Target, a bacterial DUF302 domain-containing protein: MRYGRTITLDGPFEHVQRDVRQALADQGFGVLTEIDVQATLKAKLDQDIEPYLILGACNPPLAHRALGVDRSVGLLLPCNVVVRGDGDRVIVEVIDPDTMVTLTGLDAMAPVAEEAGRRLDAALGSLVGPRHGAREK

Starting minibinder: NNSGDDDEEEARFLRKLKALAKEAEVVLKQVERKFGALGDPERIEVAKLWLGQSAIQAYFSKDKDAGLRRYQALIDFIRRLAQ

Co-folded model of the target and the binder:
């Protein structure tokens, strides 16, 4: 199984990252954590990179189910979504929830991971339309 | 200098983070030995993914101590899988 799902979108970074947040919200995922890697590396190391966000996406009913399987699964939550610039395009990468099943060997996690994966696929799918000119990687 | 306290706190954090990263490397070798012998290379790759991600999240965390504790807890969790 692959570690994640990747799409490439046309458009200004700020527009695309707002659309990503909305697409996640439409599927019940709120952004609980956020790392602005570009800003942090500039501030701490005076290094310039492309816009680069790591978003921690959480769907509360799914998180509740996952914790019901094993409380230590919280170490693998929330689901990471990377939004990063690539020239005049934006790459969106979503960690595959099945990696939680692969790592833990907890078969009881499979239904939760499958549903999370379906919803994340739907979120990414909603972004690949006439407005963005998407390419799936 | 007037940033001495902040510099010392950052240095202490980085030492703790580096120590955890070294512990994570040891744990990853244990994972590689066990799951390599079991013919499960995908679990090895996933363990590496989560260990690297947790280190990154600790480095960027607003609450540095909580970030280190979470990183340590993940290392301990993965160590148990490799036992």
């Amino acid at each position: 199984m692959r570690y994640g799902r990747t799409i490439t979108l046309d458009g200004p970074f700020e527009h695309v990252q707002r659309d990503v947040r909305q697409a996640l919200a439409d599927q019940g995922f709120g952004v609980l954590t956020e790392i602005d890697v570009q800003a942090t590396l500039k501030a701490k190391l005076d290094q310039d990179i492309e816009p680069y966000l790591i978003l921690g996406a959480c769907n509360p009913p799914l998180a509740h189910r996952a914790l019901g399987v094993d409380r230590s699964v919280g170490l693998l939550l929330p689901c990471n979504v990377v939004v990063r610039g690539d020239g005049d395009r934006v790459i969106v990468e979503v960690i595959d929830p099945d990696t939680m099943v692969t790592l833990t060997g907890l078969d009881a996690m499979a239904p939760v991971a499958e549903e999370a994966g379906r919803r994340l696929d739907a979120a990414l799918g909603s972004l690949v339309g006439p407005r963005h000119g998407a390419r799936e990687k | 200098n007037n940033s001495g306290d902040d510099d010392e706190e950052e240095a202490r954090f980085l030492r703790k983070l580096k120590a955890l990263a070294k512990e994570a490397e040891v744990v990853l070798k244990q994972v590689e030995r066990k799951f390599g012998a079991l013919g499960d290379p995908e679990r090895i790759e996933v363990a590496k993914l989560w260990l690297g991600q947790s280190a990154i999240q600790a480095y960027f965390s607003k609450d540095k101590d909580a970030g280190l504790r979470r990183y340590q807890a993940l290392i301990d969790f993965i160590r148990r899988l490799a036992q």

The binder meets the target mainly through its second and third helices. They cover a largely hydrophobic surface formed by the target's L75, L76, I95 and T99 to T104, with Y3 and N80 also in contact and a further patch at I35, V37, T40 and L41. All structures and binding outcomes here are computed, and none is measured in the lab. Every replacement is in the binder, and each variant is built on and compared with the running best, initially the starting design.

## E42I+R80K

Scoring E42I+R80K suggests much poorer binding. Beforehand, the binder's E42 in helix 2 rests against the target's M1, and its R80 in helix 3 only grazes the target's S72. The variant cannot be placed reliably on the target, and these modest contacts do not explain why.

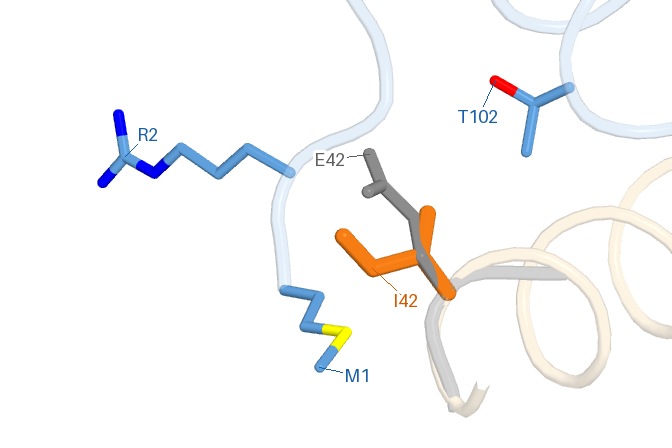
E42I near the target's M1, R2 and T102, with the old side chain gray, the new one orange and target residues blue. In every panel, a dashed line is a polar contact in that particular model; the description keeps to bonds found in a majority of the models.

## A47M+L81P

For A47M+L81P, predicted binding is far weaker than that of the running best. A47 sits at the fringe of the target's L103, while L81 lies against L103 and T104. No dependable binding pose emerges. Proline may disrupt helix 3 and methionine may crowd the interface, but their effects cannot be separated.

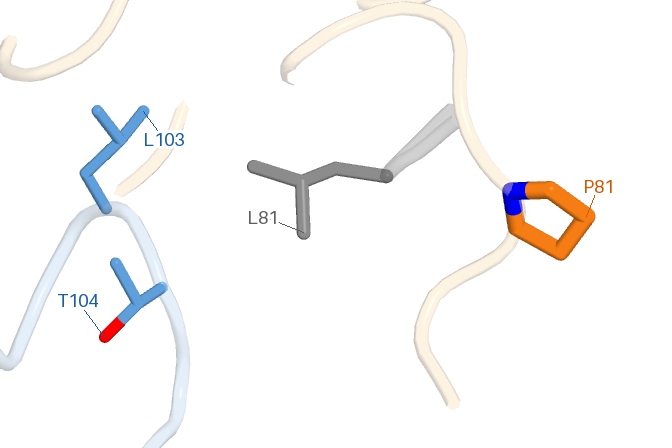
L81P beside the target's L103 and T104, with the variant overlaid on the earlier design's pose.

## W50F+K64E

Following W50F+K64E, the modelled complex shows improved binding. In helix 2, phenylalanine keeps tryptophan's contacts with the target's L76, I95 and L103 and also reaches T99 and M100, so the smaller ring may fit better. In helix 3, K64 places a positive charge near the target's K44; E64 removes that likely repulsion, though it makes little contact itself. Either could help, and both are carried forward.

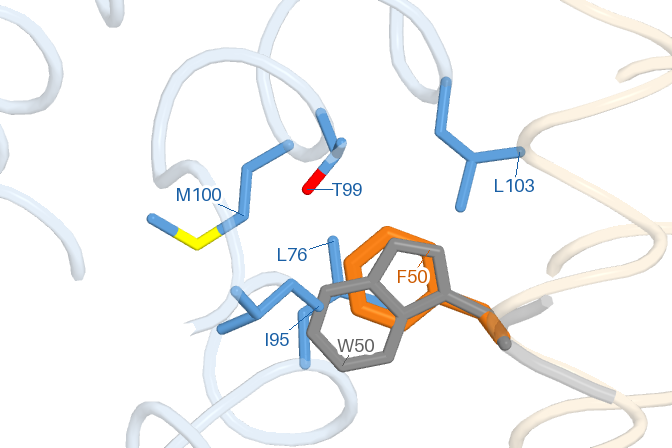
W50F among the target's L76, I95, T99, M100 and L103.

## V46N+R70Y

If V46N+R70Y is introduced, the predicted verdict is a large impairment. V46 nestles among the target's Y3, T99, T102 and L103; the polar asparagine hydrogen-bonds to T102 but loses Y3. R70 in helix 3 hydrogen-bonds to the backbone of the target's G74, L75 and L77, whereas tyrosine retains only the L75 interactions. Both losses plausibly contribute.

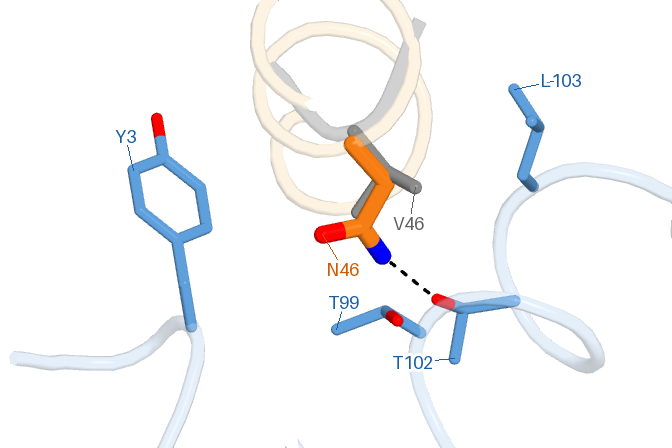
V46N with the target's Y3, T99, T102 and L103.

## E42D

Scoring E42D suggests better binding. The shorter acid leaves the target's M1 to sit against Y3 and hydrogen-bond to it. The binder's R43 gains a hydrogen bond to the backbone of the target's T104, and the binder's Y59 meets the target's K44, although the bond from Q57 to the target's N80 disappears. Aspartate seems to position its charge more usefully, and this variant becomes the running best.

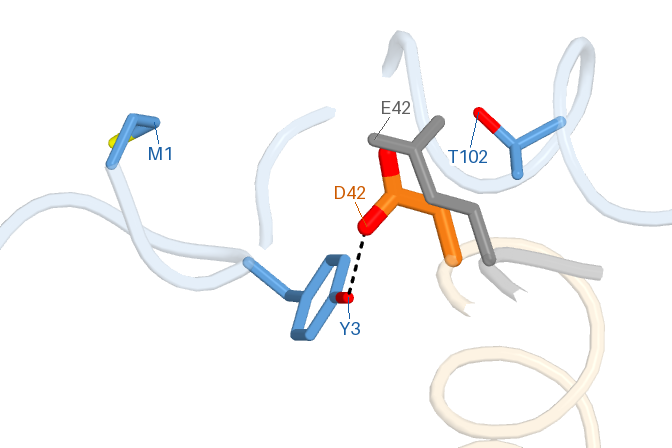
E42D near the target's M1, Y3 and T102.

## R43M

With R43M, binding is predicted to fall far below that of the running best. R43 in helix 2 lies against the target's T102 and L103 and hydrogen-bonds to the backbone from T102 to T104. Methionine's side chain cannot donate such bonds, which probably explains why the model finds no reliable placement.

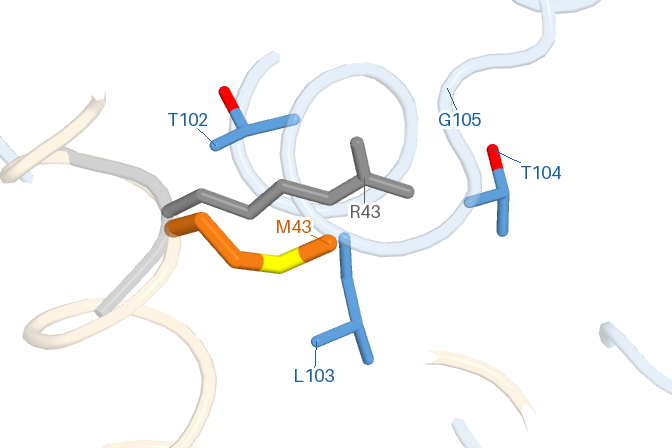
R43M beside the target's T102, L103, T104 and G105.

## E45K+L81G

Following E45K+L81G, the modelled complex shows impaired binding. Lysine reverses the charge at this helix 2 position yet still touches the target's Y3. Glycine gives up L81's contact with the target's L103 and may loosen helix 3. The binder's D42 also stops packing against Y3 and meets M1, while R43 loses its bond to T104.

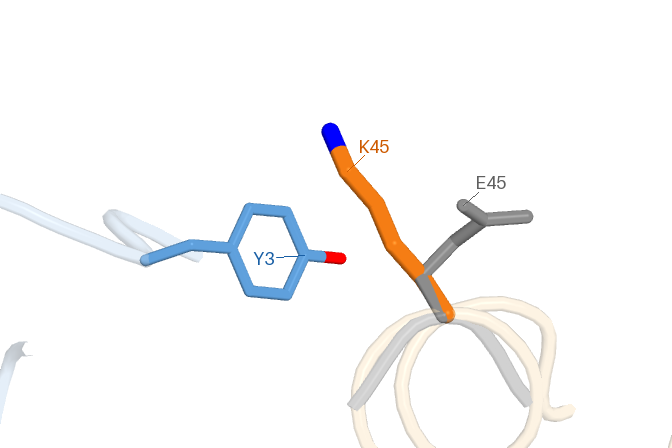
E45K next to the target's Y3.

## E45L

If E45L is introduced, the predicted verdict is impairment. Leucine touches the target's Y3 just as glutamate does, but the binder's R43 loses its hydrogen bonds to the backbone of L103 and T104. Glutamate may therefore help indirectly, by keeping this end of helix 2 aligned.

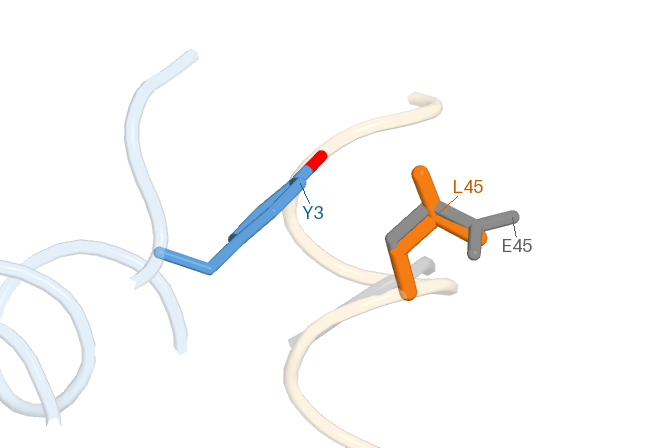
E45L next to the target's Y3.

## V46A+F50W

Scoring V46A+F50W suggests much poorer binding. Alanine keeps the target's T102 and L103 but falls short of Y3 and T99. The restored tryptophan touches L76, I95, M100 and L103 and hydrogen-bonds to T99. Trimming position 46 apparently does not create a useful space for the larger ring.

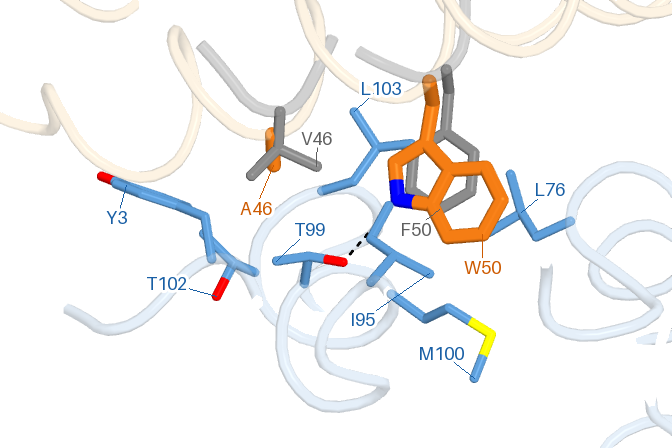
V46A+F50W among the target's Y3, L76, I95, T99, M100, T102 and L103.

## L49E+F77L

The L49E+F77L variant is predicted to bind more weakly than the running best. L49 in helix 2 covers the target's I95, whereas the charged glutamate finds no lasting partner. F77 in helix 3 spans the target's S72, L75 and T104, and leucine reaches only L75. Reduced hydrophobic coverage at either position could account for the decline.

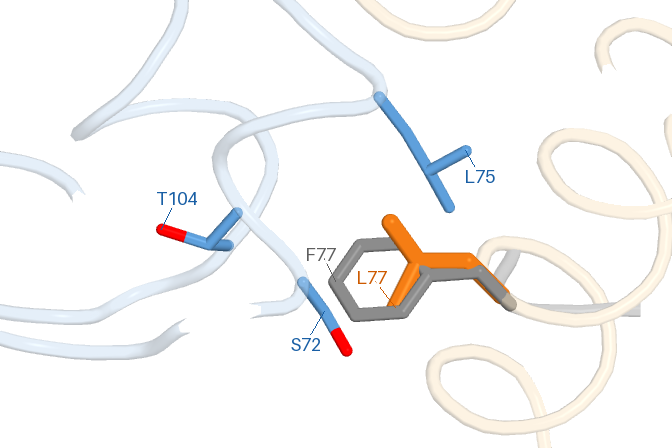
F77L with the target's S72, L75 and T104.

## V46A

Following V46A alone, the modelled complex shows impaired binding. Alanine again loses the target's Y3 and T99, and D42 no longer packs against Y3. New contacts from L49 to the target's T99 and from F50 to M100 seem not to compensate. The drop is milder than with V46A+F50W, suggesting that phenylalanine suits position 50 better than tryptophan, at least beside alanine.

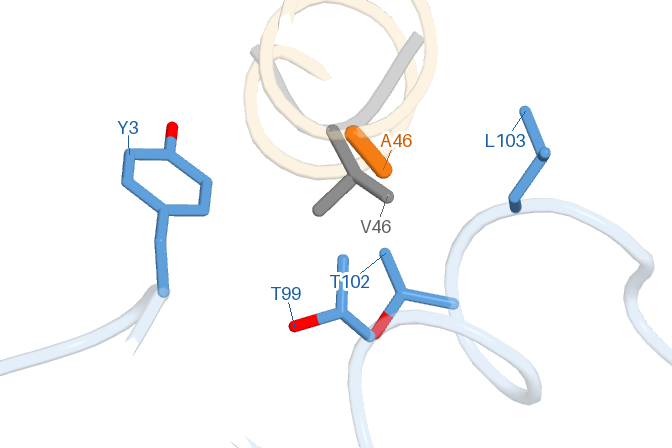
V46A with the target's Y3, T99, T102 and L103.

## F50K

If F50K is introduced, the predicted verdict is a large impairment. Lysine still touches the target's L76 and L103 but loses I95 and T99, and the binder's R43 loses its bonds to L103 and T104. A flexible, charged side chain is probably a poor substitute for a ring in this hydrophobic hollow.

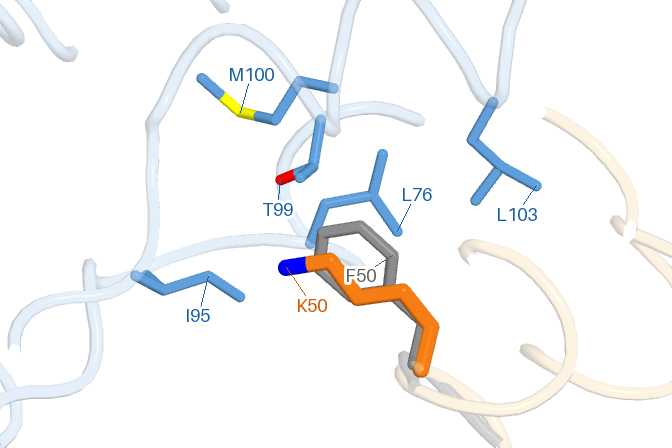
F50K among the target's L76, I95, T99, M100 and L103.

## R43Q+F60W

Scoring R43Q+F60W suggests much poorer binding. The shorter, neutral glutamine holds only the target's T102, giving up arginine's bonds to L103 and T104. Further along helix 2, F60 covers the target's I35, V37, T40 and L41, and tryptophan trades V37 for K44. The lost hydrogen bonds are a likely cause, though the bulkier ring may share responsibility.

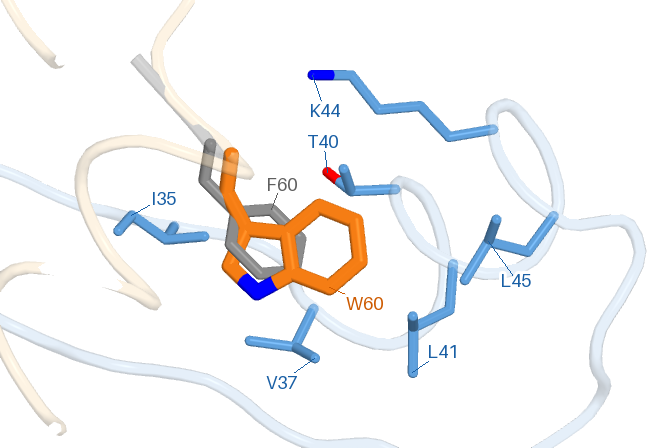
F60W against the target's I35, V37, T40, L41, K44 and L45.

## Q53G+L81Y

For Q53G+L81Y, computed binding is far weaker than that of the running best. Glycine removes Q53's hydrogen bond and packing with the target's N80 and may destabilize helix 2. Tyrosine touches the target's T104 in place of L103, and R43 loses its bonds to both. Neither replacement is tested alone.

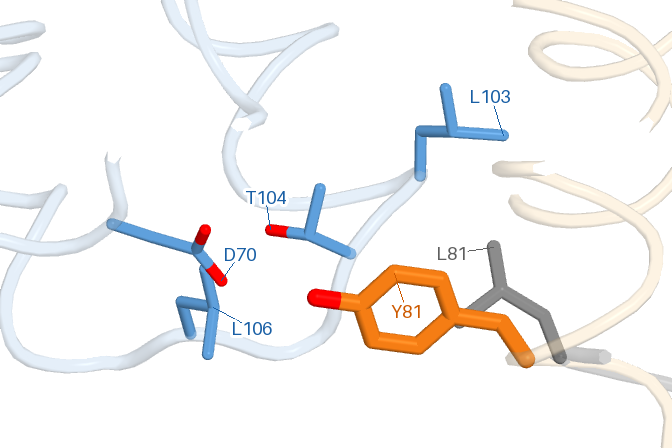
L81Y near the target's D70, L103, T104 and L106.

## D42L+F50V

Following D42L+F50V, the modelled complex shows severely impaired binding. No trustworthy pose is obtained, so the reasons rest on the old contacts. Leucine cannot reproduce D42's hydrogen bond to the target's Y3, and valine is probably too small to bridge L76, I95, T99 and L103 as F50 does.

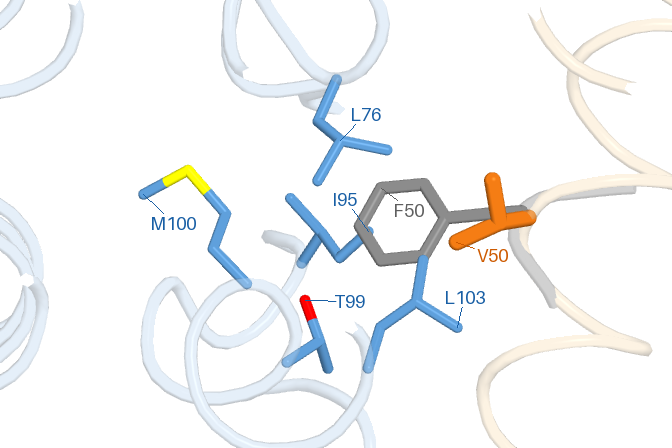
F50V among the target's L76, I95, T99, M100 and L103.

## R43Q+L49F

If R43Q+L49F is introduced, the predicted verdict is a large impairment. Glutamine this time keeps only a hydrogen bond to the backbone of the target's L103. Phenylalanine touches I95, as leucine does, without gaining other partners. Every variant lacking R43 fares much worse, which points toward the arginine, although L49F is not isolated.

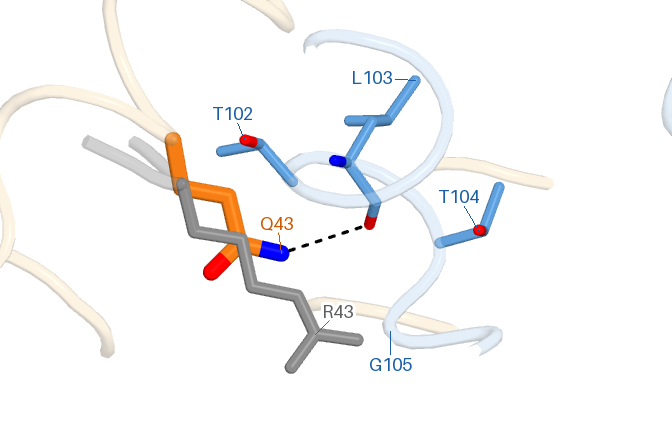
R43Q beside the target's T102, L103, T104 and G105.

## What the target wants

The best design overall carries E42D+W50F+K64E and is predicted to bind far better than the starting design, with a confidently modelled interface.

Final sequence: NNSGDDDEEEARFLRKLKALAKEAEVVLKQVERKFGALGDPDRIEVAKLFLGQSAIQAYFSKDEDAGLRRYQALIDFIRRLAQ

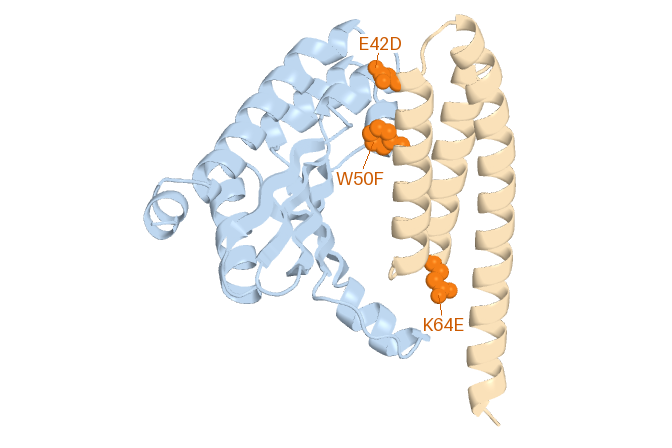
The final complex, with the target pale blue, the binder pale orange and side chains that differ from the start as orange spheres.

The predictions favor a hydrophobic center with well-placed polar groups around it. Single replacements give the clearest evidence: the binder does best with F50 over the target's L76, I95 and L103, V46 filling the space between Y3 and T99, and R43 bonding to the backbone from T102 to T104. Beside the target's Y3, the short acid D42 is preferred to glutamate, and E45 to leucine.

Paired replacements give weaker support for keeping the binder's hydrophobic L49, F60, F77 and L81, along with Q53 facing the target's N80 and R70 facing the backbone at G74, L75 and L77. They also hint that position 64 should not bring a positive charge near the target's K44.

The predictions disfavor placing a charge in the hydrophobic center, shrinking the side chains that fill it, and giving up arginine's backbone hydrogen bonds. Variants with a hydrophobic residue at 42, or with glycine or proline in the contacting helices, also fare worse, though always alongside another replacement.